Editing an antibody Fv against a Fido domain protein

The target is a Fido domain-containing protein from Desulfurobacterium indicum. The site is a mostly helical surface together with its neighboring loops.

Target sequence: MVKLALHVHKKSIKNFGGRDGIRNKGLLISSIYTPCQTFGDFEPYSNDLEKISKILELIIKNHPFFDGNKRTAYLLTRILLRYIGFDIEATEDEKFNFLIKIAKNEITFSEIKNWIEKHIIRV

Starting Fv: VH: QVQLVQSGAEVKKPGSSVKVSCKASGGNSRLPIVSWVRQAPGQGLEWMGGINNILGTLNYAQKFQGRVTITADESTSTAYMELSSLRSEDTAVYYCARGNLVIDSPAFWGQGTLVTVSS VL: DIVMTQSPDSLAVSLGERATINCKSSQSILQPKVQIDFLAWYQQKPGQPPKLLIYWASRRLSGVPDRFSGSGSGTDFTLTISSLQAEDVAVYYCQQDLEGFLTFGQGTKVEIK

Binder residues carry a VH or VL label, and numbering runs sequentially along each chain instead of following an antibody scheme. All structures and outcomes here are computed, and none has been tested by experiment. Each candidate is made from the parent, meaning the best design so far.

The first candidate is VH R98→F in CDR-H3, where the arginine only grazes target Y83. With this edit, the Fv is predicted to bind about as before, so the parent stays. The phenylalanine finds no lasting partner, though VH L101 picks up target L80. The arginine probably contributes little in this pose.

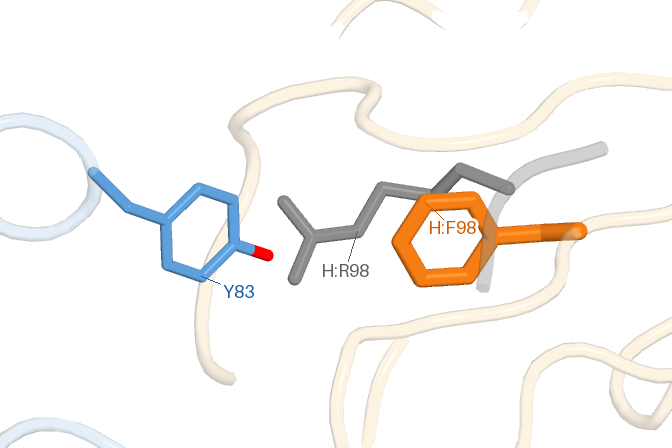
VH R98→F beside target Y83, with the old side chain gray, the new one orange and the target blue. Only one of the repeated predictions is pictured each time, with dashes for its possible hydrogen bonds; a bond that most other predictions lack is treated as absent in the text.

The next candidate combines VH L101→V, VH V102→F, VL V34→W and VL D97→W. In the parent, VH L101 rests on target M1 and Y83, VH V102 on target Y33 and C36, and VL V34 on target V2 and L6, while VL D97 forms a salt bridge with target K3. Together these edits badly undermine the predicted interaction. No reliable pose emerges. Added bulk and the lost charge pair are plausible causes, but their effects cannot be separated.

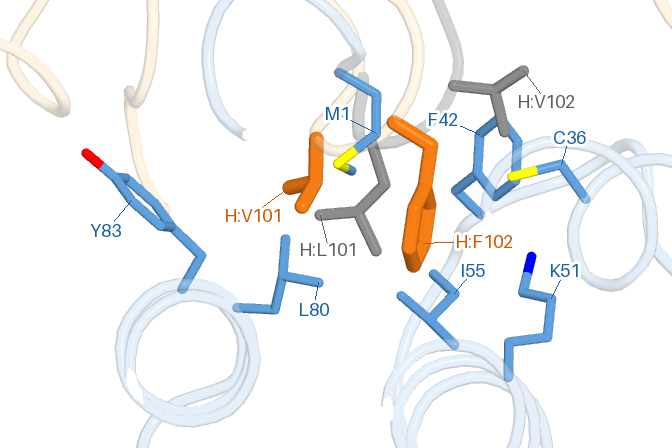
VH V102→F and VH L101→V, with target residues including M1, C36, F42 and Y83.

VL P32→L changes a CDR-L1 proline whose backbone hydrogen-bonds to target K25. Compared with the parent, it gives roughly equivalent predicted binding and is not kept. Leucine makes the same bond, as might be expected of a main-chain contact.

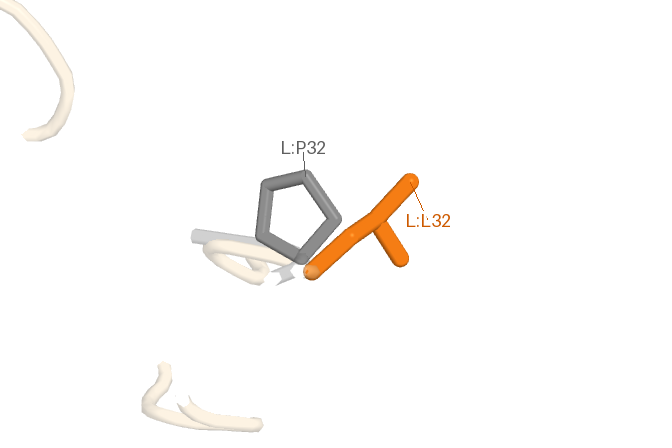
VL P32→L, with no target residue near enough to draw.

VL R59→Y replaces a CDR-L2 arginine that lies against target Y33 and hydrogen-bonds to it. The predicted outcome is a loss of binding, and the parent stays. The candidate cannot be placed with confidence, so it is only a guess that a rigid ring fails to mimic arginine's flexible reach.

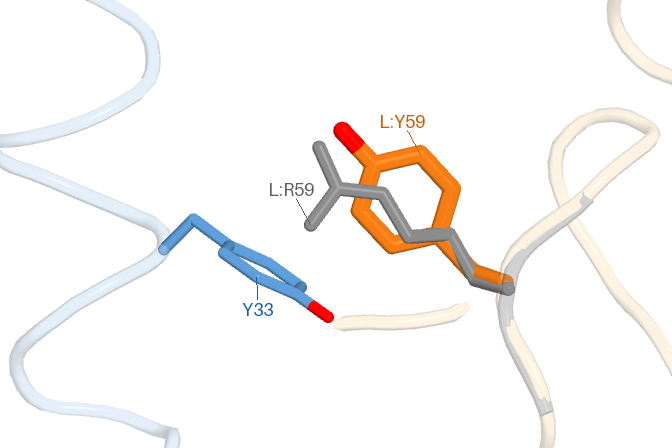
VL R59→Y near target Y33, with the candidate laid onto the parent's pose.

Another candidate combines VH L55→I, VH G99→I, VH S105→A and VL I36→Y. Beforehand, VH L55 touches target L4 and H7, VL I36 touches target V2 and I29, and the two CDR-H3 residues have no stable contact. The set is worth a look because it improves predicted binding, and it becomes the parent. VH I55 keeps only target H7, VL Y36 keeps only target I29, and VH I99 and VH A105 still lack partners. The gains lie elsewhere: VH V102 reaches target F42, and VH D104 bonds to the backbone of target K3. CDR-H3 may be settling into a better shape, but no single edit can take the credit.

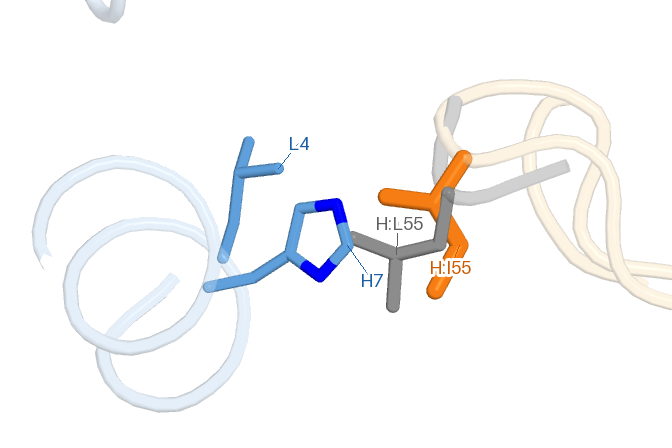
VH L55→I beside target L4 and H7.

VH R30→F swaps a CDR-H1 arginine that lies along target Y83 and I84 and hydrogen-bonds to the former's backbone. The Fv is now expected to bind less readily, so the edit is dropped. Phenylalanine sits against target R82 and Y83, but its side chain cannot donate that bond. This loss may outweigh new contacts from VH R98 to target Y83 and from VH V102 to target F39.

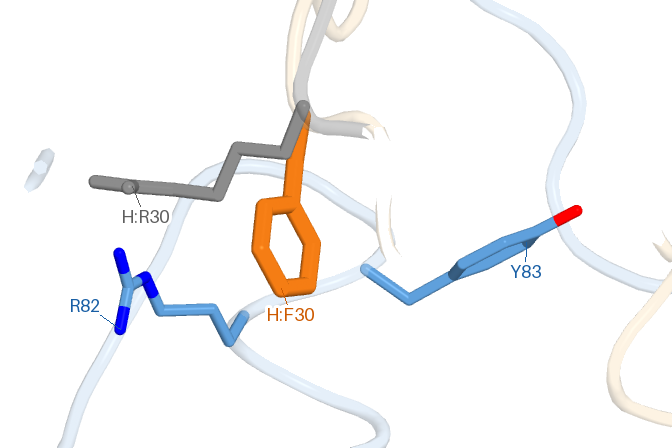
VH R30→F near target R82 and Y83, with the parent laid onto the new pose.

VH I99→F revisits a CDR-H3 position with no persistent target contact. This edit reinforces the modelled interaction and is carried forward. The ring only brushes target D41 and Y83, but VH R98 gains a hydrogen bond to target Y83, and VH V102 adds target M1 and F39, while VL W56 loses target V2. The benefit looks indirect, perhaps from the ring bracing the loop.

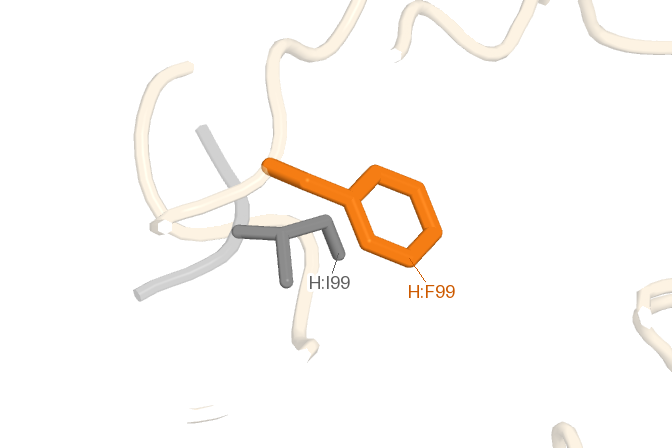
VH I99→F, with no target residue within drawing range.

Next come VH R30→H, VH L101→E, VH F108→Y and VL D97→N together. In the parent, VH R30 bonds to the backbone of target R82 and V123, VH L101 uses its backbone to bond to target M1 and D41, and both touch target Y83. VH F108 rests on target D41, and VL D97 pairs with target K3. Compared with the parent, predicted binding is far looser. There is no trustworthy pose to inspect. A new negative charge near target D41 could hurt, as could removing the one beside target K3.

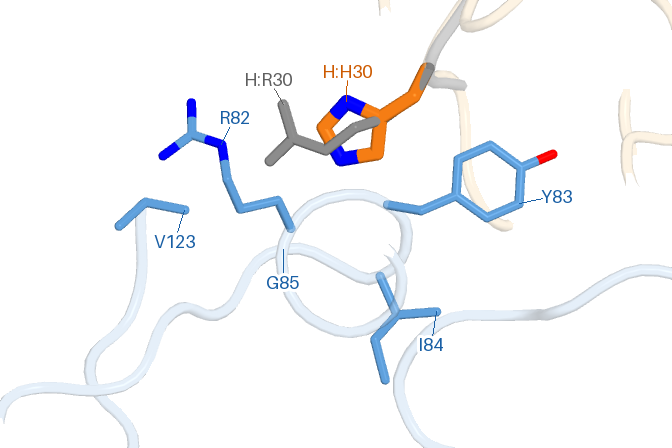
VH R30→H near target R82, Y83 and V123, with the candidate laid onto the parent's pose.

Another candidate combines VH P32→Y, VH I55→L, VH F99→H and VH I103→V. VH P32 touches target Y83, VH I55 target H7 and VH I103 target F39, while VH F99 skims target D41 and Y83. The outcome is a large predicted loss, and the parent stays. VH Y32 adds a backbone bond to target Y83 and VH L55 regains target L4, but VH H99 and VH V103 hold nothing. The pose shifts, and VH N28 loses its hydrogen bonds to target F42, E43 and Y83. New contacts, including a salt bridge from VH R30 to target D48, apparently cannot compensate.

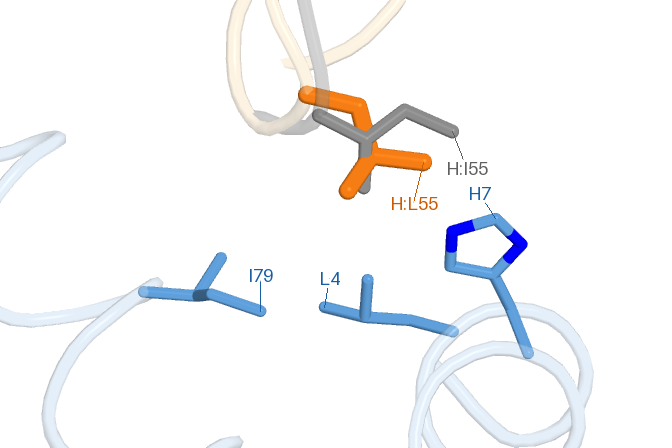
VH I55→L near target L4, H7 and I79, with the parent laid onto the new pose.

VH G27→A adds a methyl group where CDR-H1 lightly meets target E43 and P44. It is worth a look because it impairs predicted binding, so glycine stays. Alanine makes the same faint contacts, which leaves the result unexplained. The loop may need glycine's backbone freedom.

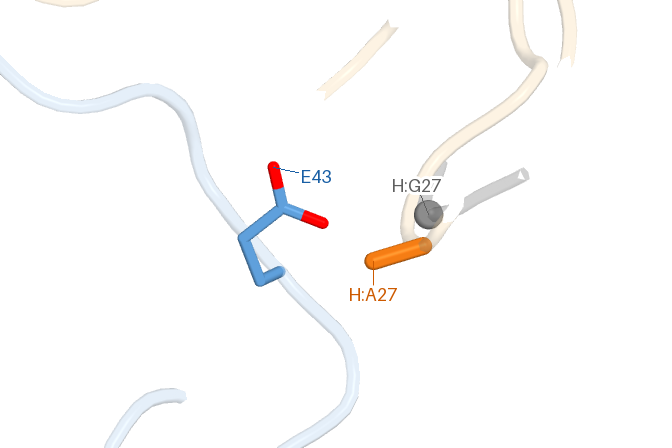
VH G27→A beside target E43.

VH L101→I alters the residue that leans on target Y83 and bonds through its backbone to target M1 and D41. The Fv is predicted to bind much as before, and leucine stays. Isoleucine loses the bond to target D41 but keeps the other contacts, suggesting that either aliphatic shape serves.

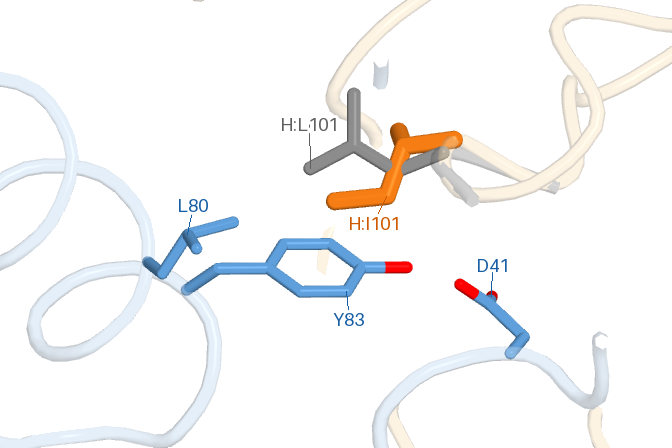
VH L101→I among target D41, L80 and Y83.

VH V102→F now appears alone. The valine nestles among target M1, Y33, C36, F39 and F42, with backbone bonds to the first two. This edit severely undermines the modelled interaction and is dropped. The ring keeps target M1 and C36 but otherwise meets target I52, I55, L80 and Y83. Its backbone bonds disappear, as do those from VH N28 to target F42 and E43. Phenylalanine is probably too large for the valine's seat, and fitting it elsewhere disrupts the hydrogen bonding.

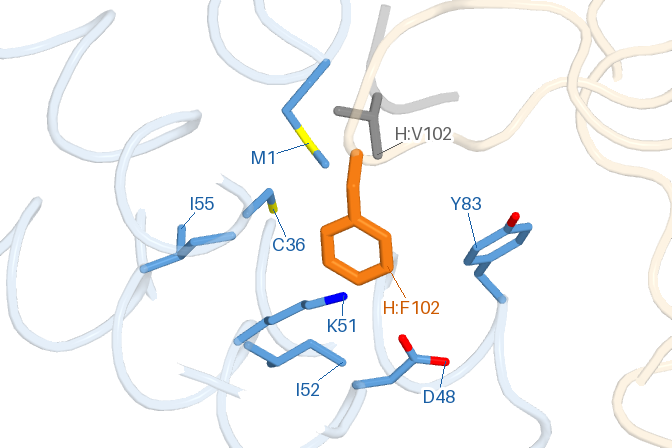
VH V102→F among target residues including M1, C36, I52, I55 and Y83.

VH P32→G removes a CDR-H1 ring that rests on target Y83. Compared with the parent, it produces tighter predicted binding and is kept. Glycine hardly reaches that tyrosine, but VH I54 now does. Meanwhile, VH N28 stops stacking against it, VH V102 loses its packing with target M1, and VH D104 loses its bond to target K3. These contacts do not readily explain the gain, though a more flexible loop might seat more comfortably.

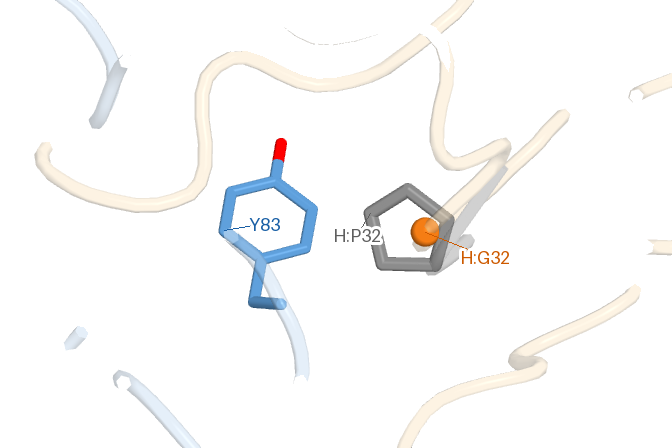
VH P32→G beside target Y83.

VH R98→E reverses the charge of a residue that now forms a salt bridge with target D41 and a hydrogen bond with target Y83. The outcome is a large loss in predicted binding. Glutamate holds no stable contact, and VH N28 loses its hydrogen bonds, although VH D104 gains contacts with target M1 and Y33. Repulsion from target D41 is a likely cause. Phenylalanine was presumably tolerated here because it is uncharged and the salt bridge had not yet formed.

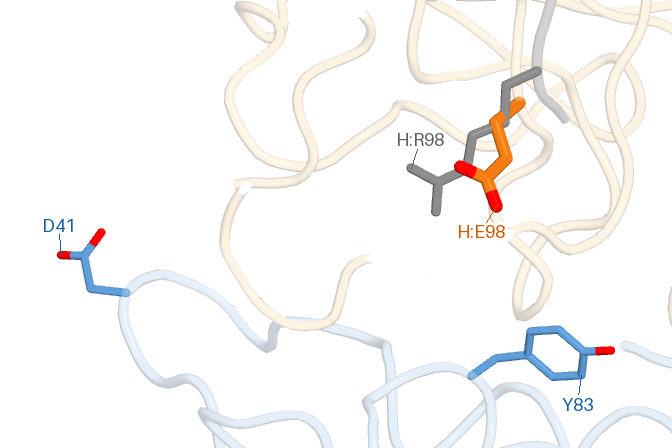
VH R98→E near target D41 and Y83.

The best design overall is the VH P32→G candidate, which also carries VH L55→I, VH G99→F, VH S105→A and VL I36→Y relative to the start. It is predicted to bind far better than the starting Fv, with a confidently modelled interface.

Final Fv: VH: QVQLVQSGAEVKKPGSSVKVSCKASGGNSRLGIVSWVRQAPGQGLEWMGGINNIIGTLNYAQKFQGRVTITADESTSTAYMELSSLRSEDTAVYYCARFNLVIDAPAFWGQGTLVTVSS VL: DIVMTQSPDSLAVSLGERATINCKSSQSILQPKVQYDFLAWYQQKPGQPPKLLIYWASRRLSGVPDRFSGSGSGTDFTLTISSLQAEDVAVYYCQQDLEGFLTFGQGTKVEIK

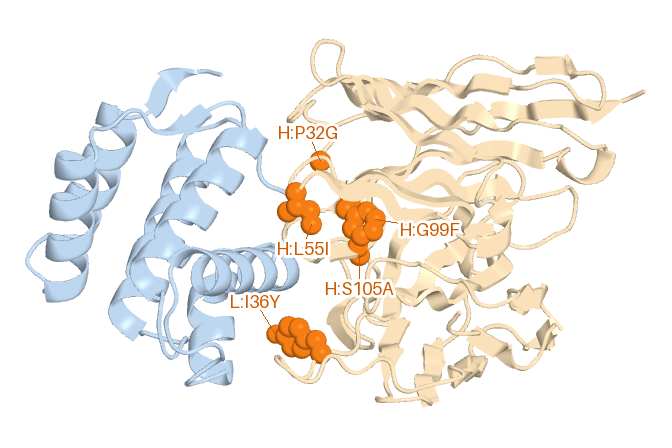
The final complex, with the target pale blue, the binder pale orange and side chains that differ from the start as orange spheres.

Against this target, the predictions favor an interface centered on CDR-H3. That means arginine at VH 98 for target D41 and Y83, leucine or isoleucine at VH 101, and a compact valine at VH 102 among target Y33, C36, F39 and F42. The loop's backbone and VH D104 hold the target's N-terminus. Around this core, they favor keeping the hydrogen bonds of VH N28 and VH R30, the acidic VL D97 beside target K3, and the aromatic VL W56 against target Y33 and F39, though of these only VH R30 is edited alone. Phenylalanine at VH 99 and glycine at VH 27 and VH 32 are preferred despite little direct contact. The predictions argue against a large ring at VH 102, a negative charge at VH 98, and aromatic replacements for the arginines at VH 30 and VL 59.